Shaping a nanobody against a plant mannanase

A methionine, followed directly by a phenylalanine, offers a greasy foothold among the serines on one face of an asterid mannan endo-1,4-beta-mannosidase. Beside it lie a helix bearing polar and aromatic side chains and a short stretch of strand. This surface was the target for a nanobody, numbered here sequentially rather than by an antibody scheme. All structures and effects come from a prediction model, and real binding may differ.

Target sequence: MDILARVAIDVHYYNLFSSMFNSFTVEQHIEYVNSNRSAQLSEITTSNGPLTFVGEWVAALPVIDARKEEYYRKEDYQTFADAQLQVFNQATFGWAYWGLKTVNNYWNLEWMINNGYIKL

Starting nanobody: QVQLQESGGGLVQAGGSLRLSCAASGRIIKPDADGWYRQAPGKERELVATILVYDLTFYADSVRGRFTIARDNAKNTVYLQMNSLNPEDTAVYYCNADSWSRRSFGEIEYWGQGTQVTVSS

Here is the predicted structure of the unmutated complex.
């Protein structure tokens, strides 16, 4: 087995952690996924190159002021998750949600599935 | 190493127009997104316009139809054309570039120093 057969490109995608993402509406988050994330992943995914792996992602959305009583709607999380799944399923080695069983619900894949936020 | 520099701000009468420019210099990382933000005195900074890959654009509701963001990749410059200005548009305008990089483990943000836009009645 050659060295390329044992290597995957690992990328981490979060729509968190920047002023841009903190400023986006849900629609803008989803459009960024369908445009920019798709382009980013497509650029590294070639037929003759290493496999590609989205090794960290979540369907969490930024919450800047935790004292606000209004959060995103469930449907917002569902459409954001669906967009990411459609795009990240293009990775040739697959993807890993960052957190299977954690206390933060939107970082907890098991909770997200059991409560109807993510459908695999 | 990347520097963003705004220009084109100034004083203008209500109903007038201005064109802001944001030139990038230094070691350029091709941004995935460019944007304009503004901050009026006593207010939080707000997103005004964003341009993504494939020239996909977004605008704040308060400026939709009056402002246009555009990119000239050959000049590494992003523009904000501001028409039908009113006093509520008075603010410091900042350009922003946001690049995703595998080497940097996520998003890298670059900011200009701001340019004042003042709209008199």
């Amino acid at each position: 087995m050659d060295i390329l057969a044992r290597v995957a490109i690992d990328v981490h995608y979060y729509n968190l952690f920047s002023s841009m993402f903190n400023s986006f509406t849900v629609e803008q988050h989803i459009e960024y996924v369908n445009s920019n994330r798709s382009a980013q992943l497509s650029e590294i995914t070639t037929s003759n190159g290493p496999l590609t792996f989205v090794g960290e992602w979540v369907a969490a959305l930024p919450v800047i002021d935790a004292r606000k009583e209004e959060y995103y709607r469930k449907e917002d999380y569902q459409t954001f998750a669906d967009a990411q799944l459609q795009v990240f399923n293009q990775a040739t080695f697959g993807w890993a949600y960052w957190g299977l069983k954690t206390v933060n619900n939107y970082w907890n894949l098991e909770w997200m599935i059991n409560n109807g936020y993510i459908k695999l | 190493q990347v520097q963003l520099q705004e220009s084109g701000g100034g004083l203008v009468q209500a109903g007038g127009s201005l064109r802001l420019s944001c030139a990038a210099s230094g070691r350029i990382i091709k941004p995935d997104a460019d944007g304009w933000y503004r901050q009026a005195p006593g207010k939080e900074r707000e997103l005004v316009a964003t341009i993504l890959v494939y020239d996909l654009t977004f605008y704040a509701d308060s400026v939709r139809g009056r402002f246009t963001i555009a990119r000239d990749n050959a000049k590494n410059t992003v523009y904000l054309q501001m028409n039908s200005l009113n006093p509520e548009d008075t603010a410091v305008y900042y350009c922003n570039a946001d690049s995703w990089s595998r080497r940097s483990f996520g998003e890298i943000e670059y900011w200009g120093q701001g340019t004042q836009v003042t709209v008199s009645s």

In the starting model, the binder's CDR2 lay along the target helix from Q28 to N36, while CDR3 spread from the strand at I9 to Y13 across to S18 through F21. Each trial altered the parent sequence, the best design up to that point, and was compared with it.

The first trial, W100Y in CDR3, was expected to enhance affinity. The tryptophan had rested on target V11, Y13 and Q40 and hydrogen-bonded to the backbone of H12. In a shifted pose, the tyrosine lay against S18, M20 and F21 and hydrogen-bonded to Y32. Binder T50 and L52 also closed on M20, although V53 drew away from the helix. Better burial of the methionine may explain the gain, and this design became the parent sequence.

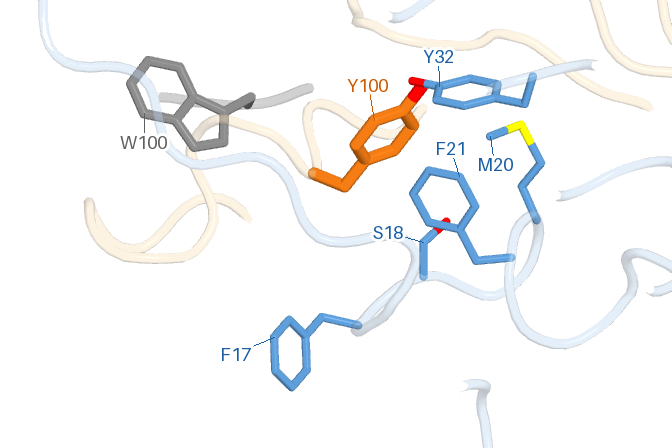
W100Y near target S18, M20, F21 and Y32, with the old binder laid onto the new pose, the old side chain gray, the new one orange and target residues blue. Dashes in these pictures mark polar contacts in a single prediction; a bond that most other predictions lack is treated as absent in the text.

Y59R + D98E + E109D ranked far worse. In CDR2, position 59 lost its backbone hydrogen bond to target Q28. In CDR3, the longer E98 traded a bond to S18 for bonds to the backbone of S19 and M20, while the shorter D109 gave up its bonds to S19. Binder Y100 also lost its bond to Y32. Keeping the charges in CDR3 evidently did not keep the geometry, but no single change could be blamed.

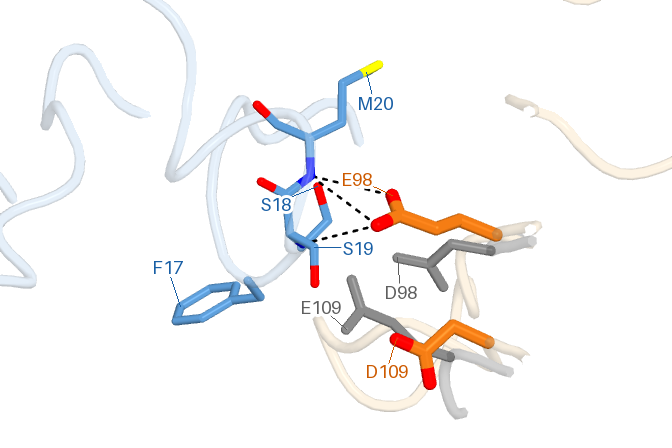
D98E and E109D beside target F17, S18, S19 and M20.

F105R, in CDR3, was predicted to be harmless but no help, and was not kept. Neither side chain made a lasting contact with the target, which probably explains why so different a residue mattered so little.

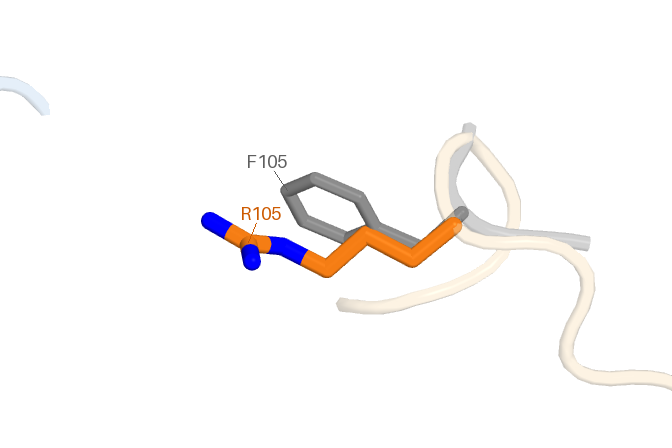
F105R, with no target residue close enough to be drawn.

The CDR2 change F58Q was expected to reduce affinity sharply. The phenylalanine had nestled among target F24, Q28, E31 and Y32, and with glutamine the model found no reliable placement for the binder. Even polar residues such as Q28 and E31 have nonpolar stems, which an amide would presumably cover less well than a ring.

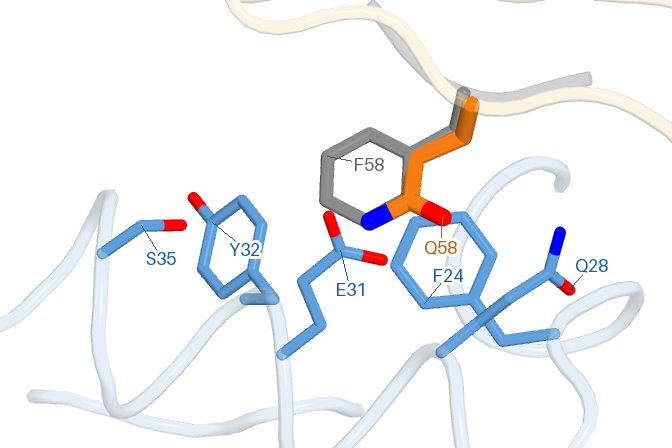
F58Q among target F24, Q28, E31, Y32 and S35.

With L56H, also in CDR2, the design ranked about level with the parent sequence, which was retained. Leucine had touched target S35 and N36, whereas histidine touched only S35. This polar part of the helix seemed not to require an aliphatic partner.

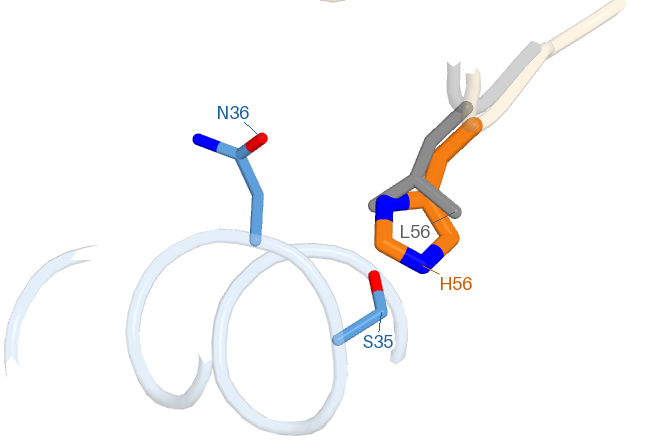
L56H next to target S35 and N36.

A33S + T50I + F58Y was predicted to be harmful. Position 33, in CDR1, still only grazed target M20, and position 50, in CDR2, still leaned on it. Y58 kept the phenylalanine's neighbors and added a hydrogen bond to the backbone of Y32. These contacts did not explain the decline, and an extra hydrogen bond proved no guarantee of a better ranking.

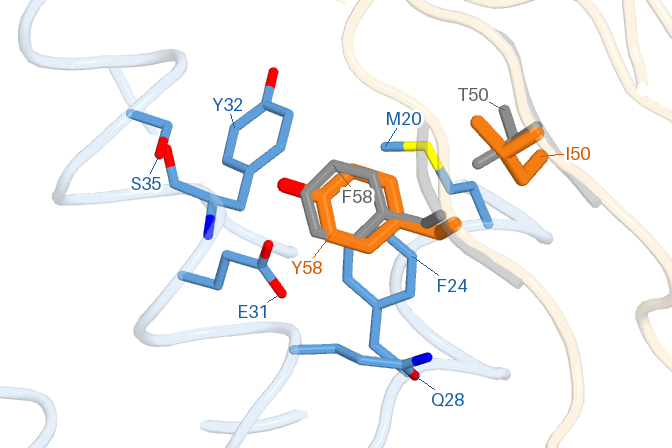
F58Y and T50I with target M20, F24, Q28, E31 and Y32.

L56Y ranked better and was carried forward. Tyrosine met the same target residues as leucine, S35 and N36, and binder T50 gained contact with F24. The broader ring may have covered the helix more fully, with a hydroxyl suited to its polar surroundings.

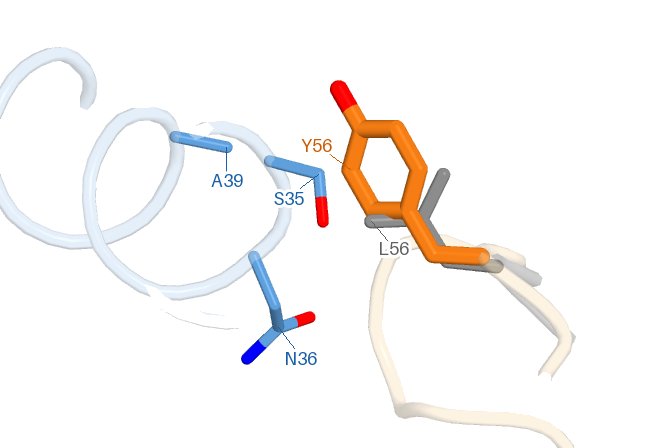
L56Y against target S35, N36 and A39.

Shortening a CDR3 acid by E107D left predicted affinity about the same, and the change was dropped. E107 had formed a salt bridge with target R37 in the starting model, but in the current pose neither acid held a stable contact.

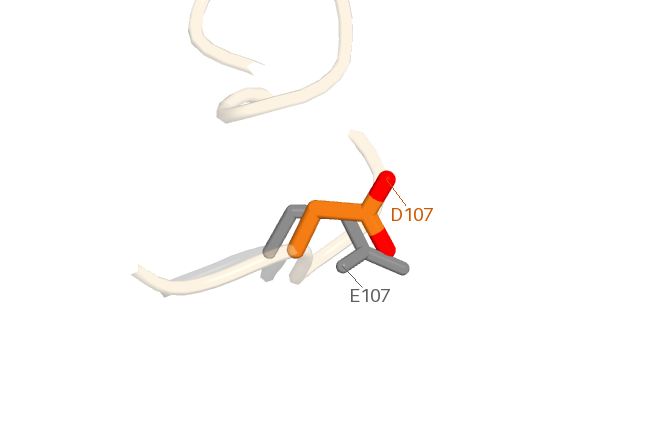
E107D, with no target residue within drawing range.

A33I + Y56R + F58S ranked far below the parent sequence. I33 made no consistent contact, R56 formed a salt bridge with target E31, and S58 replaced the ring's broad packing with a hydrogen bond to Q28. The pose moved, and binder T50 and L52 came off M20. Losing the hydrophobic group at 58 was a plausible cause, given F58Q, though this trial did not isolate it.

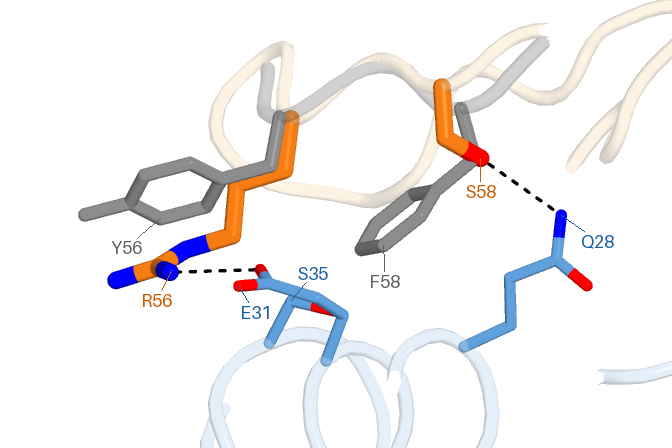
F58S and Y56R near target Q28, E31 and S35, with the old binder laid onto the new pose.

V53A, in CDR2, was predicted to be harmless and, offering no gain, was set aside. Both valine and alanine merely brushed target N36, so trimming the side chain apparently removed little of use.

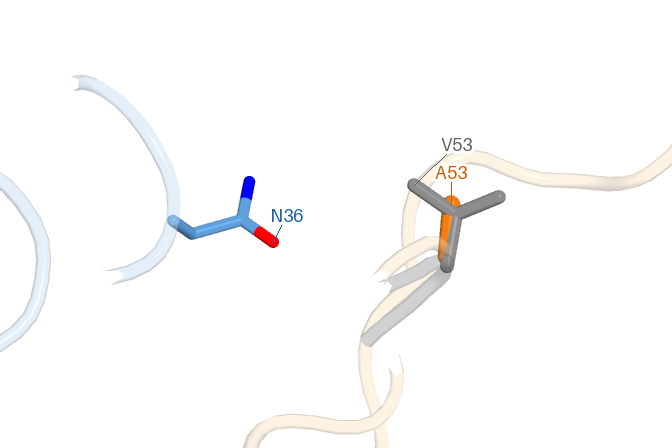
V53A beside target N36.

A large drop in affinity was expected from Y59T + D98Y + Y100V. T59 lost the backbone bond to target Q28. V100 touched Q40 instead of S18, M20, F21 and Y32, and Y98 took over the contact with M20 and F21. As the pose shifted, binder D32 gained bonds to the helix, but Y37 and T50 lost their hold around M20. The ring at 98 did not make up for the combined losses, whose individual shares remained unknown.

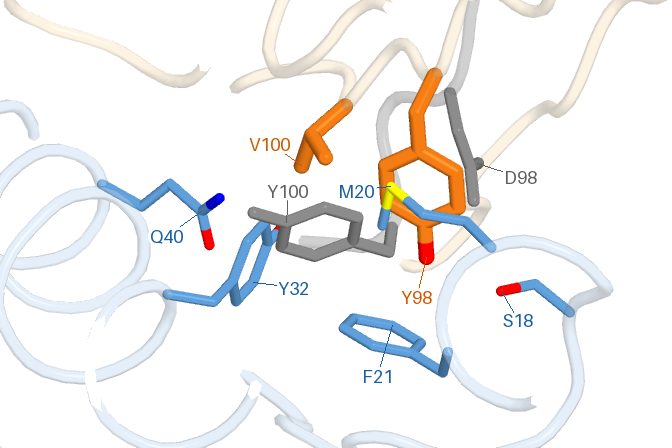
Y100V and D98Y near target M20, F21, Y32 and Q40, with the old binder laid onto the new pose.

D34V, in CDR1, ranked much like the parent sequence and was not adopted. Neither residue engaged the target steadily, and the loss of contact between binder T50 and target F24 had no evident cost.

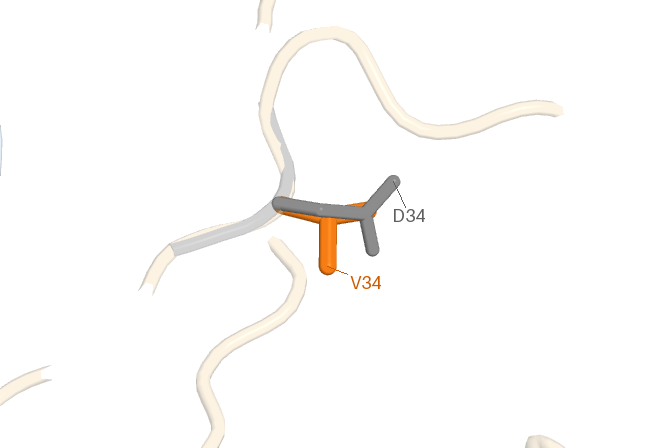
D34V, with no target residue near enough to show.

F105R, tried again now that the parent sequence carried Y56, was once more predicted to be harmless without helping. Position 105 still found no regular partner, and binder E44 came near the like-charged target D65 with no apparent penalty. The parent sequence stood.

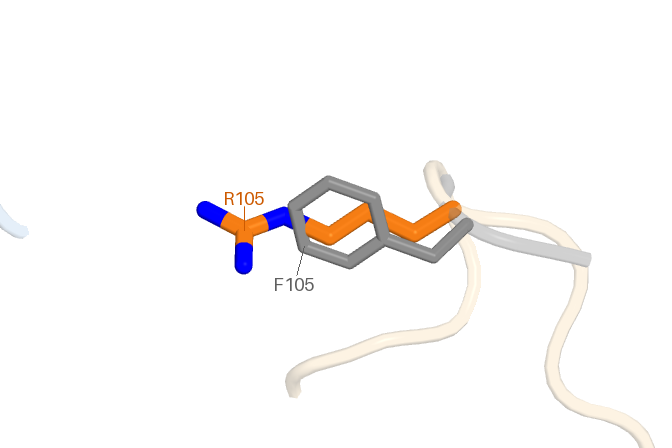
F105R, with no target residue close enough to appear.

F58R was predicted to be very harmful. The packing on target F24, Q28, E31 and Y32 gave way to a complex that could not be modelled with confidence. Although E31 offered an opposite charge, the spot appeared to need nonpolar bulk more than a cation.

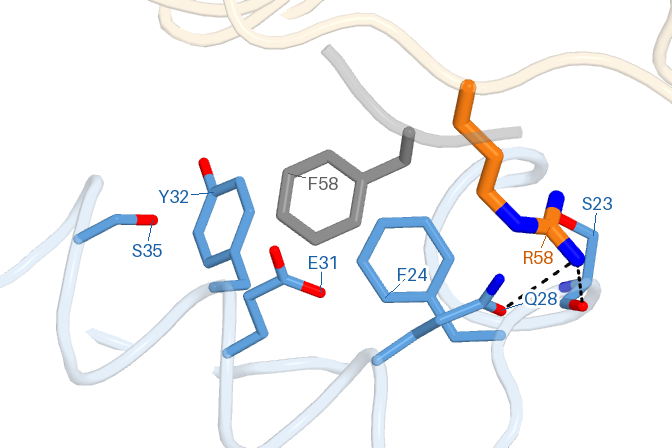
F58R among target S23, F24, Q28, E31, Y32 and S35.

A33L + L52I + Y56L also ranked far worse, and no dependable pose emerged. Previously, A33 had skimmed target M20, L52 had fitted against M20, Y32 and N36, and Y56 had covered S35 and N36. Leucine at 56 had been workable earlier, so crowding at 33 or altered branching at 52 seemed likelier causes, although neither was tested alone.

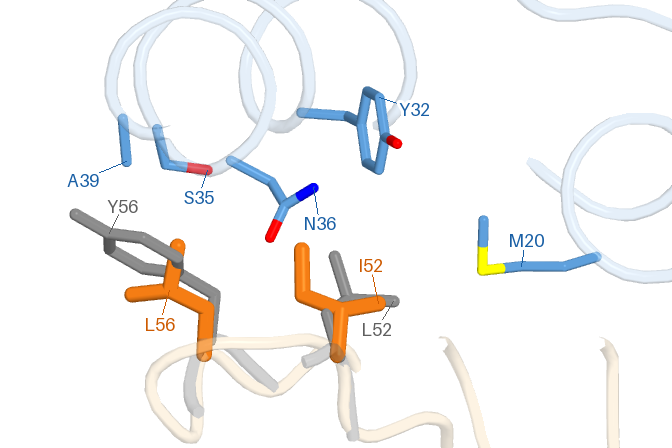
L52I and Y56L near target M20, Y32, S35 and N36, with the variant laid onto the earlier design's pose.

L52Q, in CDR2, was expected to reduce affinity. Glutamine stayed against target M20 and Y32 but lost N36, and binder T50 left F24. New contacts from binder A33 to M20 and D98 to S18 did not compensate. An amide between a methionine and an aromatic ring probably paid a price for shedding water.

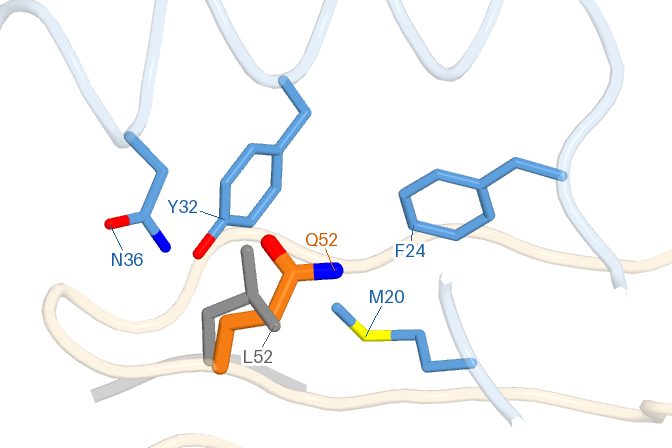
L52Q with target M20, F24, Y32 and N36.

F58I ranked about the same as the parent sequence and did not replace it. Isoleucine preserved the packing on target F24, Q28, E31 and Y32. Elsewhere, binder R64 gained a salt bridge with E31, while contacts to S19 and S23 loosened. Set beside glutamine and arginine, this suggested that position 58 needed hydrophobicity more than aromaticity.

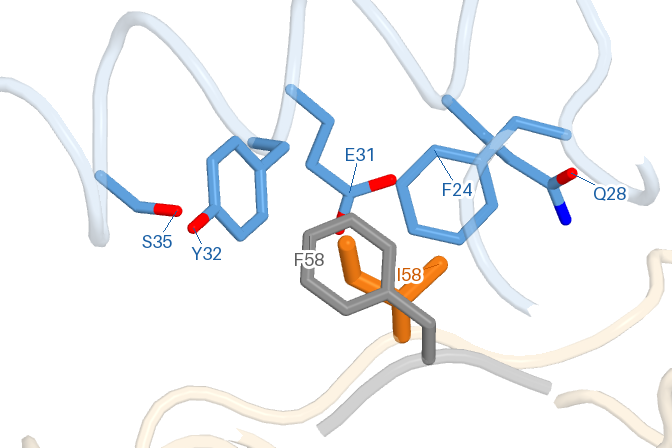
F58I among target F24, Q28, E31, Y32 and S35.

Y56K + D98L + F105R was expected to enhance affinity and was kept. K56 exchanged packing on target S35 and N36 for a salt bridge with E31 and a hydrogen bond to S35. L98 settled on M20 and F21, where aspartate had only skirted F17 to S19. R105, previously idle, reached H12 and formed a salt bridge with D10. The pose shifted, bringing binder D32 onto Y32, N36 and Q40 and taking T50 and L52 off M20. Each new side chain suited its neighbors, but none could be credited alone, and F105R by itself had twice made no difference.

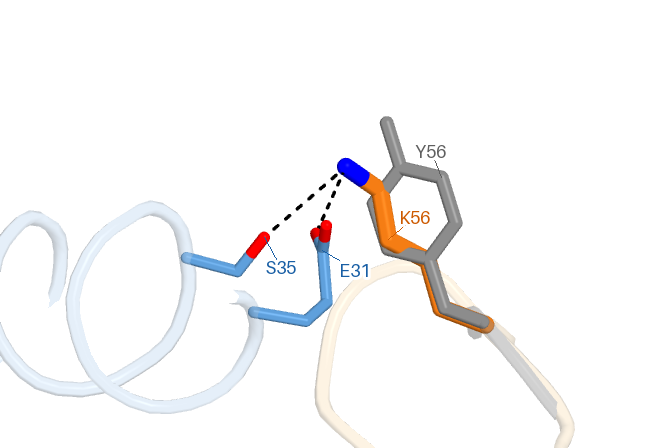
Y56K near target E31 and S35, with the old binder laid onto the new pose.

This last design was the best overall. With L56K + D98L + W100Y + F105R relative to the start, it ranked far better than the original and had a confidently predicted interface. Its Y100 lay on target V11, H12 and Y13, much where the tryptophan had begun, leaving L98 to cover M20 and F21.

Final nanobody: QVQLQESGGGLVQAGGSLRLSCAASGRIIKPDADGWYRQAPGKERELVATILVYDKTFYADSVRGRFTIARDNAKNTVYLQMNSLNPEDTAVYYCNALSYSRRSRGEIEYWGQGTQVTVSS

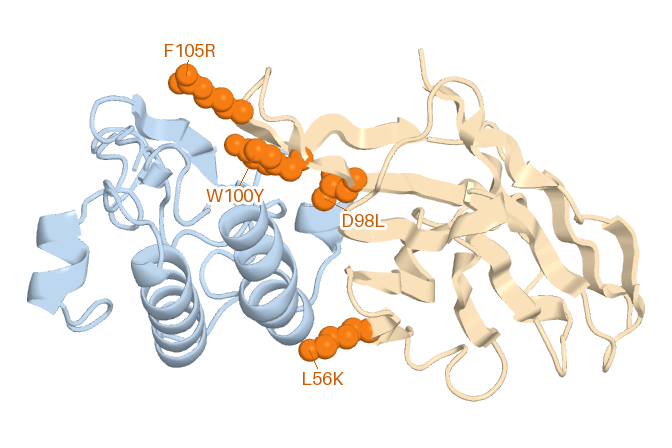
The final complex, with the target pale blue, the binder pale orange and the side chains that differ from the start shown as orange spheres.

The predictions favored a binder that covered the target's M20 and F21 with nonpolar surface and held the neighboring helix through CDR2. The clearest requirement was a hydrophobic residue at binder position 58, phenylalanine or isoleucine, against Q28 and E31. Leucine was preferred to glutamine at 52, beside Y32, and tyrosine to tryptophan at 100. Position 56 was more permissive, with tyrosine helpful on its own. The best combination paired L98 on the hydrophobic patch with K56 and R105 facing the acids E31 and D10, and it retained E109 bonded to the backbone near S19.

The single changes tried at 34, 53, 105 and 107 mattered little while those residues were largely out of contact. The changes to avoid were glutamine or arginine at 58 and glutamine at 52. Larger residues at 33 and replacements of Y59 also warranted caution, although they appeared only in combinations that ranked worse.